Fitting a minibinder to the loops of an AMIN-like domain

A surface built largely from loops poses an awkward chemical problem: a binder must cover exposed nonpolar groups while accommodating the charges and backbone polar groups between them. Here that surface, a mixture of prolines, hydrophobic residues and arginines, belonged to an AMIN-like domain-containing (lipo)protein from Frankiaceae. The binder was a 67-residue minibinder with an acidic N-terminal loop and two helices. Every structure and binding outcome below was computed, not measured.

Target sequence: MSPAAPVMPVTPVLTGISAAHAASARADLVRFHFQLAAPSEVTARYVPTSELIQDGSGLPVAVRGRSFVKVVFHNAAAHDEQGRATAPRNLFPIRATTNVVQVRSGGDFEGVVTYFVGLRQSAPGPQVQPTVQHTGTSVIVAIPTR

Starting binder, the first working design: MAYDDYDDFEEEELTEEEREEYNREADEVERELEEMYKRMGPGKFSRDDFRRAMNILEREIFRRIKR

Predicted complex (target, then binder):
Amino acid sequence: MSPAAPVMPVTPVLTGISAAHAASARADLVRFHFQLAAPSEVTARYVPTSELIQDGSGLPVAVRGRSFVKVVFHNAAAHDEQGRATAPRNLFPIRATTNVVQVRSGGDFEGVVTYFVGLRQSAPGPQVQPTVQHTGTSVIVAIPTR
Amino acid sequence: MAYDDYDDFEEEELTEEEREEYNREADEVERELEEMYKRMGPGKFSRDDFRRAMNILEREIFRRIKR
């Protein structure tokens, strides 16, 4: 007898990252594309350089910029079942943006995928924050531009 | 405000082949610096030292590719 067949959790796997400026939104959009489904728990916030640390290992993360956004995906992976990376660790240089200069991995550890986004501009005041939008199997982080 | 915390060298466009080469070399440098950081510890090779070294070495990679 099979007990009620559980709904097998499918861990979203990150497979692509791209970035471009959206003039109508006055923002650079960083798109994180996931296979099958996107994770529901995503945060994006400005962080000081003291937080540029790889999750799990504690190793430093080098990302270019005058300010930084930390993007965290919970219940996600950026590797396949063989442990091979499925997404770039580093997106640099980036031509299509006005503020975002680099996107660099901050870890893929115990179901948490972290990326740091380096920015040409200083962090804005607290009333201006990055936003997170889910669309299809992608998560889009919108980072204000001046 | 300090404009000097930021490196502007990426203004030149890389071809797809050049981007692949740059990223491959940058990944190798990152791994080498990670091993140095593990070996020396933050008291001798700080997180800031790591960041500065990465910026310098990646800039040198970029210049070499775009010579």

The first trial made the replacement Arg51→Val in the binder's second helix, where arginine lay against target Ala62. The predicted effect on binding was neutral. Valine still touched Ala62, suggesting that this contact needed only some hydrocarbon and no charge. Arginine was retained.

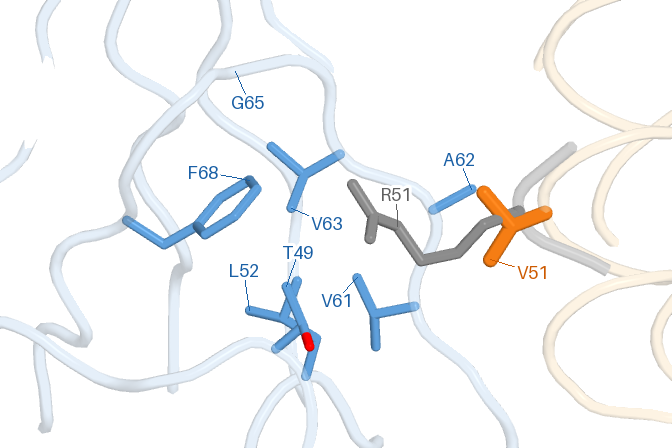
Arg51→Val near target Leu52, Val61 and Ala62, with the old side chain gray, the new one orange and target residues blue. Dashes in these pictures mark polar contacts in a single prediction; some don't hold up in repeat predictions, and the text doesn't count them.

Glu16→Pro altered a residue early in the binder's first helix that had no lasting contact with the target. The variant's predicted affinity was similar to that of the working design. Proline made no contact either, and although some contacts of the preceding loop lapsed, a helix often tolerates proline near its start. The replacement was not kept.

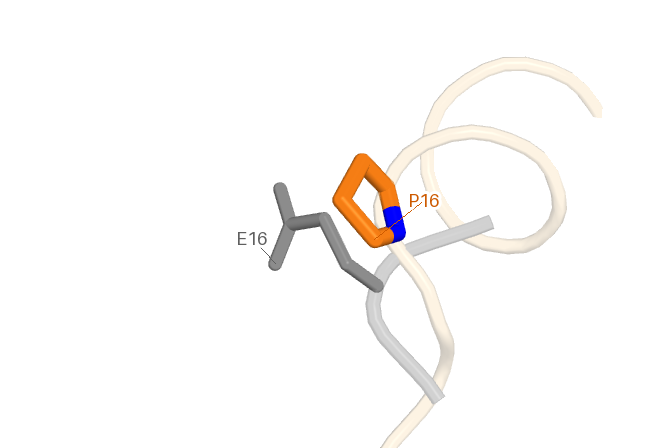
Glu16→Pro, with no target residue close enough to be drawn.

Glu58→Arg reversed a charge in the second helix, where glutamate formed a salt bridge with target Arg104. This binder was predicted to underperform the working design, and it could not be placed on the target with confidence. Repulsion between arginines was a plausible cause, though no reliable structure supported it. Glutamate stayed.

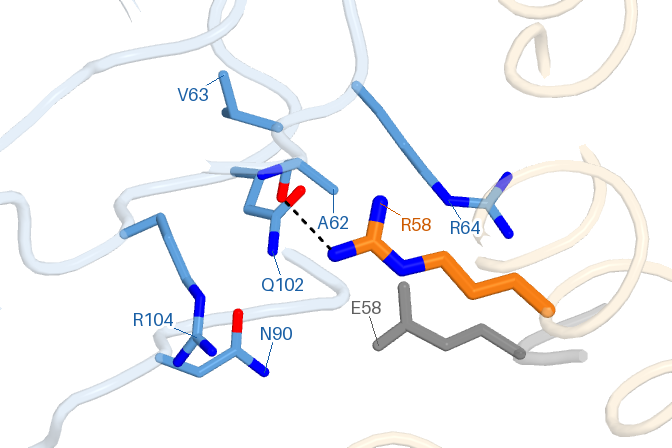
Glu58→Arg near target Arg64, Gln102 and Arg104.

Asn55, on the same binder helix, only grazed target Arg64. Following Asn55→Phe, predicted binding was enhanced. The ring lay across target Ala62, Val63 and Arg64, probably covering nonpolar surface that the small amide had left exposed. Elsewhere, binder Glu34 gained a hydrogen bond to target Gln54. This variant became the working design.

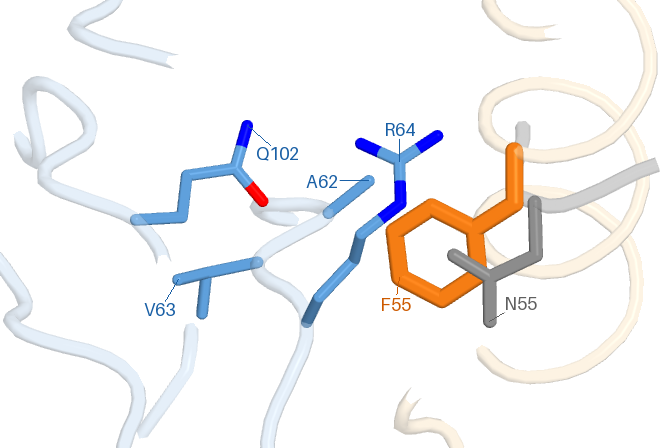
Asn55→Phe beside target Ala62, Val63 and Arg64.

Phe55→Met then exchanged the ring on that three-residue stretch for a flexible hydrophobic chain. With methionine introduced, predicted affinity fell. It touched target Val63 and Arg64, and its backbone hydrogen-bonded to Arg64, but it missed Ala62. Broad coverage seemed to matter more than the added bond, and phenylalanine remained.

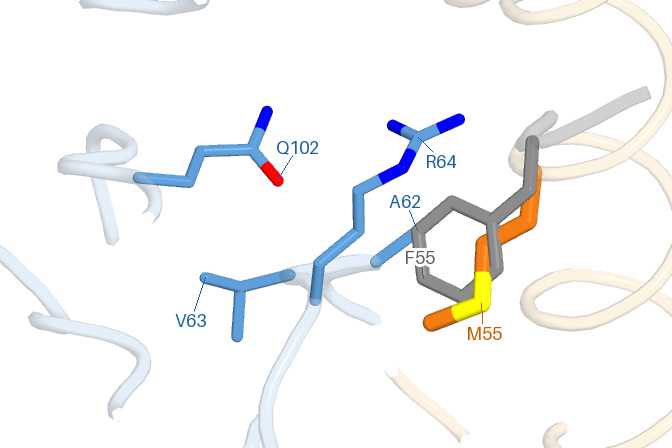
Phe55→Met beside target Ala62, Val63 and Arg64.

Arg19→Met concerned the first helix, where arginine donated a hydrogen bond to the backbone of target Pro93. Modelled binding worsened. Methionine, whose side chain has no donor, made no steady contact, and a new salt bridge from binder Asp7 to target Arg120 evidently did not compensate. Arginine was kept.

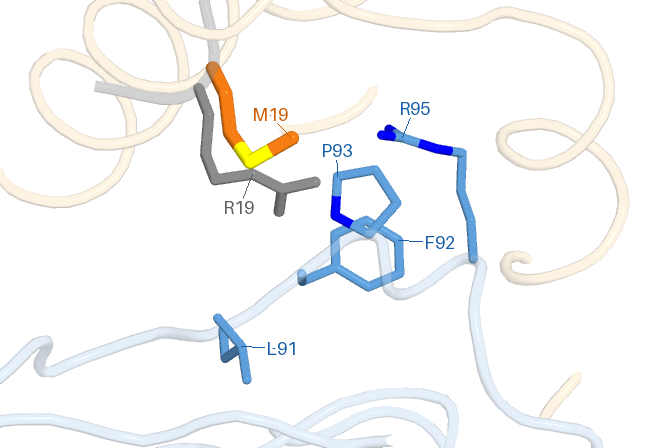
Arg19→Met near target Phe92, Pro93 and Arg95.

Met54→Leu changed a second-helix residue that rested on target Ala62. Its computed effect on binding was neutral. Leucine preserved the contact, as might be expected of a hydrophobic side chain of similar volume, and was not adopted.

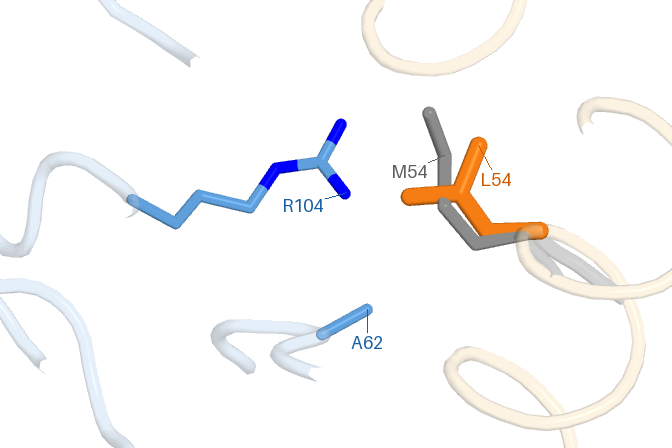
Met54→Leu near target Ala62 and Arg104.

Phe55→Arg put a charged group in place of the ring covering target Ala62, Val63 and Arg64. Predicted affinity was far lower than for the working design. Arginine hydrogen-bonded to the backbone of Val63 but gave up the packing, and its charge may have been unwelcome beside Arg64. Phenylalanine stayed.

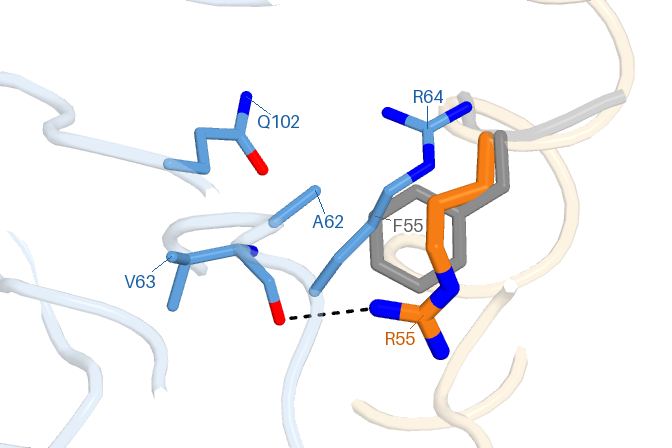
Phe55→Arg beside target Ala62, Val63 and Arg64.

Met54→Ile placed a β-branched side chain where binder methionine met target Ala62. This binder matched the working design in predicted binding. Like leucine, isoleucine touched only Ala62, so rearranging an aliphatic chain apparently offered little. Methionine was retained.

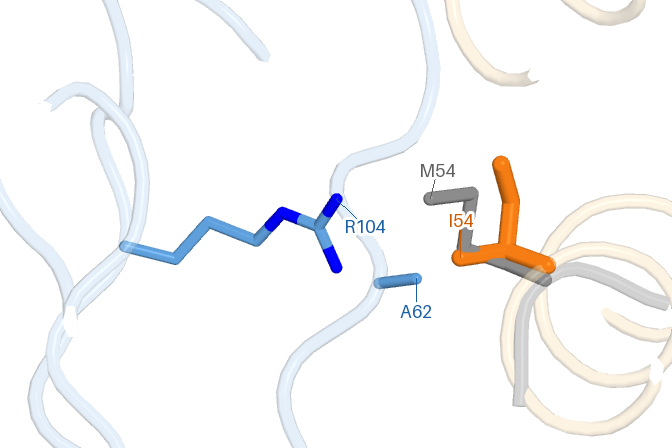
Met54→Ile near target Ala62 and Arg104.

In the binder's N-terminal loop, Glu11 leaned on target Phe92. Following Glu11→Phe, modelled binding was enhanced. The new residue packed against both Phe92 and Pro93 and made a backbone hydrogen bond to target Arg95, while binder Phe62 also reached Pro93. Aromatic rings pack well on proline and on each other, which probably suited this patch better than a carboxylate. The replacement joined Phe55 in the working design.

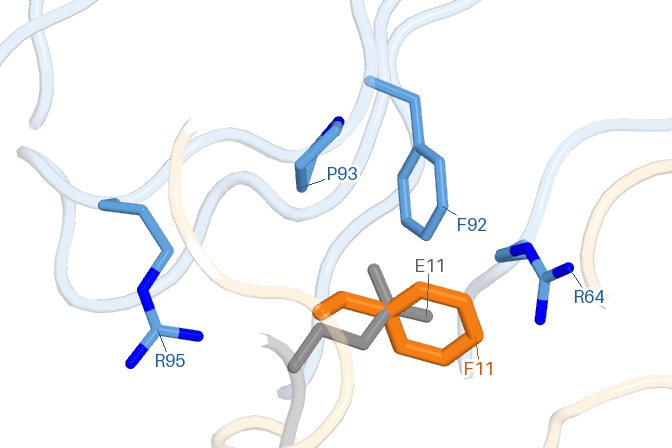
Glu11→Phe among target Arg64, Phe92, Pro93 and Arg95.

Met54→Phe brought an aromatic ring to the binder's contact with target Ala62. With it introduced, predicted affinity rose. The ring reached target Arg104 as well, which methionine, leucine and isoleucine had not, perhaps because a flat ring can lie along an arginine side chain. Binder Glu58 lost its salt bridge to Arg104, but binder Asp8 and Phe9 gained contacts along target Arg64 to Arg66, so the benefit may not have been purely local. Phe54 was carried forward.

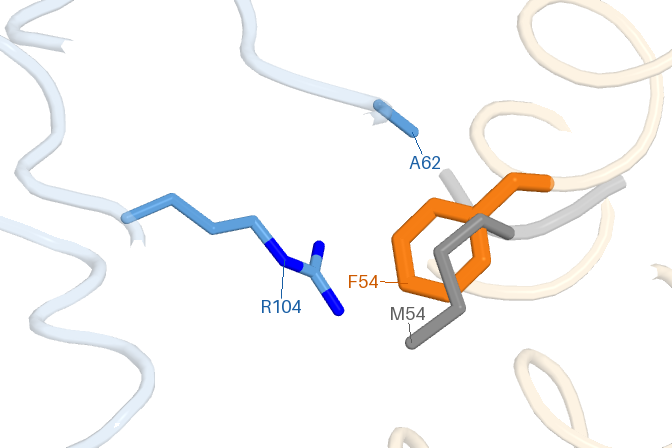
Met54→Phe near target Ala62 and Arg104.

Phe50→Ala removed a ring in the second helix that sat on target Pro60. Predicted binding worsened greatly, and no trustworthy arrangement of the complex emerged. The ring may have anchored the helix on the proline or supported the binder's own fold. It was kept.

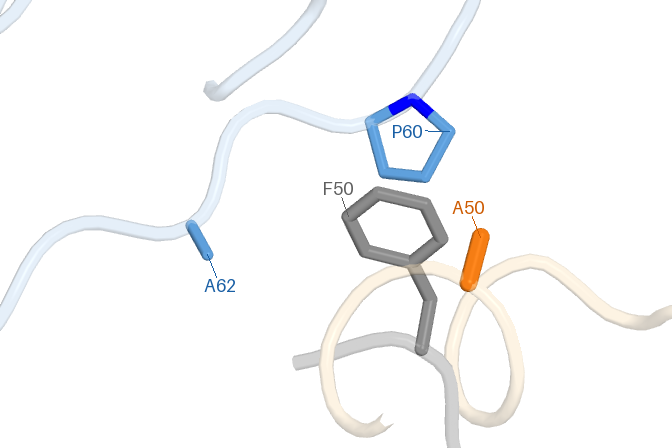
Phe50→Ala near target Pro60 and Ala62.

Phe50→Ile offered target Pro60 a bulky aliphatic group instead of that ring. The predicted effect was strongly detrimental. Isoleucine still touched Pro60, but binder Asp8 and Phe9 lost contacts with the target loop around Gly65. Together with alanine, this suggested that the ring's size and shape helped position the whole binder. Phe50 remained.

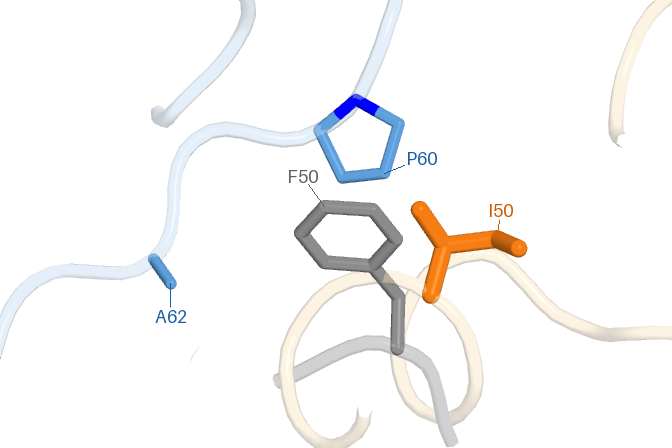
Phe50→Ile near target Pro60 and Ala62.

Glu34→Gln removed a charge from the first helix, where glutamate lay against target Leu59. The variant's computed affinity was lower than the working design's. Glutamine kept that contact and hydrogen-bonded to the backbone of target Pro60, but the binder shifted, and its Asp8 and Phe9 lost their hold on target Arg64. That displacement may have outweighed the new bond, so glutamate stayed.

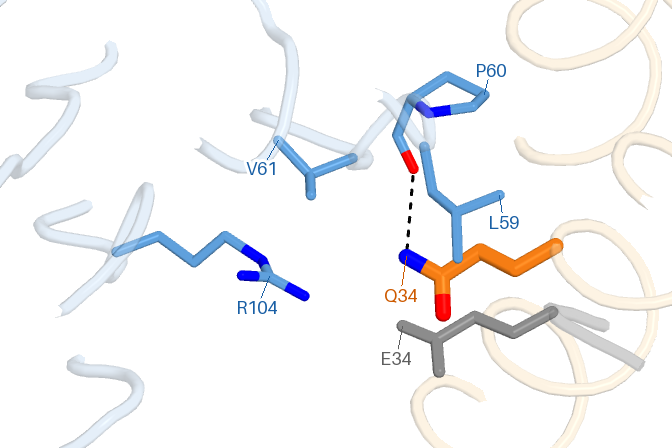
Glu34→Gln near target Leu59, Pro60 and Arg104.

Glu13→Asp shortened a binder loop residue that packed against target Arg95, without changing its charge. This binder was predicted to fall far short of the working design. Aspartate made no stable contact, implying that reach mattered and negative charge alone was insufficient. The replacement was discarded.

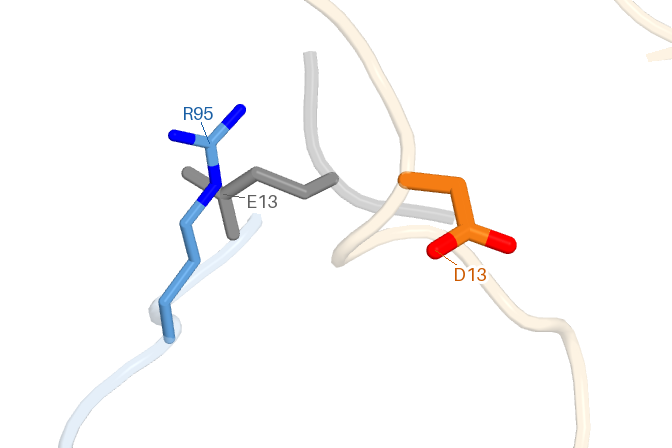
Glu13→Asp near target Arg95.

Phe55→Met was tried again, now alongside Phe11 and Phe54. Here binder Phe55 covered target Ala62, Val63 and Arg64 and made a backbone hydrogen bond to Arg64. Following the replacement, predicted binding was reduced. Methionine kept the bond but packed only on Arg64, and binder Asp8 and Phe9 lost contacts there. The ring's wider footprint again seemed preferable, and it was retained.

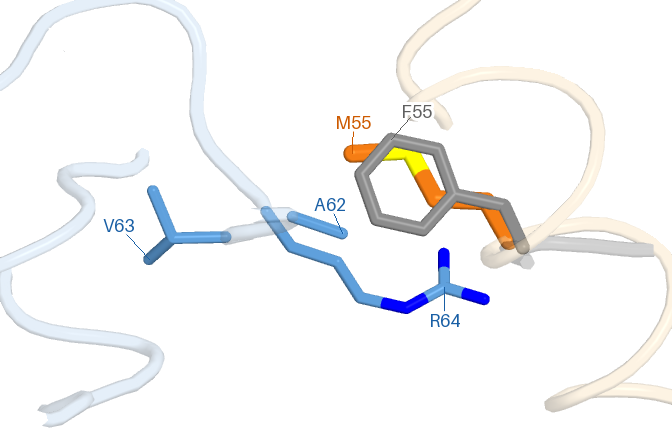
Phe55→Met in the later working design, beside target Ala62, Val63 and Arg64.

Phe9→Val shrank a binder loop residue nestled among target Arg64, Gly65, Arg66, Val101 and Arg120. With valine introduced, predicted affinity fell steeply. Valine found no lasting partner, and contacts made by binder Asp8, Glu13 and Phe55 also disappeared, suggesting that the ring had held the loop in place. Phenylalanine was kept.

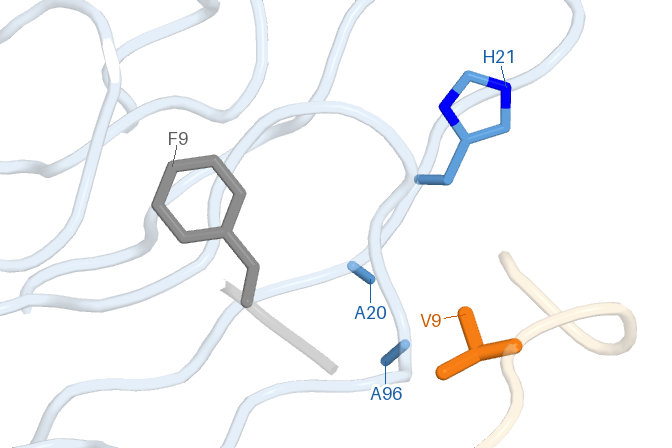
Phe9→Val, with the old binder laid onto the new pose and target Ala20, His21 and Ala96 drawn.

The best design overall carried Glu11→Phe, Met54→Phe and Asn55→Phe. It was predicted to bind far better than the starting binder, with a confidently modelled interface.

Final binder: MAYDDYDDFEFEELTEEEREEYNREADEVERELEEMYKRMGPGKFSRDDFRRAFFILEREIFRRIKR

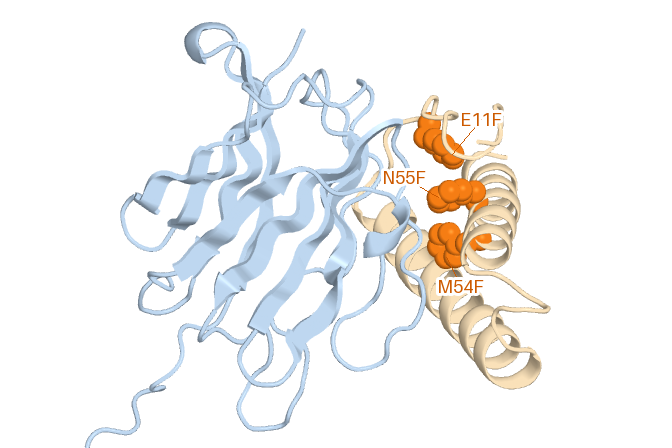
The final complex, with the target pale blue, the binder pale orange and the side chains that differ from the start as orange spheres.

For this target, the predictions favored aromatic rings spread over the exposed loops. On the second helix, these were Phe50 on target Pro60, Phe54 across target Ala62 and Arg104, and Phe55 along target Ala62 to Arg64. In the binder's loop, they were Phe9 between target Arg64, Arg66, Val101 and Arg120, and Phe11 on target Phe92 and Pro93. Around the rings, the predictions favored a long acidic side chain at binder position 13 to reach target Arg95, a hydrogen-bond donor at 19 for the backbone near target Pro93, and glutamates at 34 and 58, the latter finally paired with target Arg64. Binder positions 16 and 51 tolerated the replacements tried.

The changes to avoid, by the same predictions, were trading the rings at 9, 50 or 55 for aliphatic side chains, placing positive charge at 55 or 58, shortening Glu13, neutralizing Glu34 and removing the donor at 19. At positions 34 and 55, a new hydrogen bond did not make up for a shifted binder or lost packing.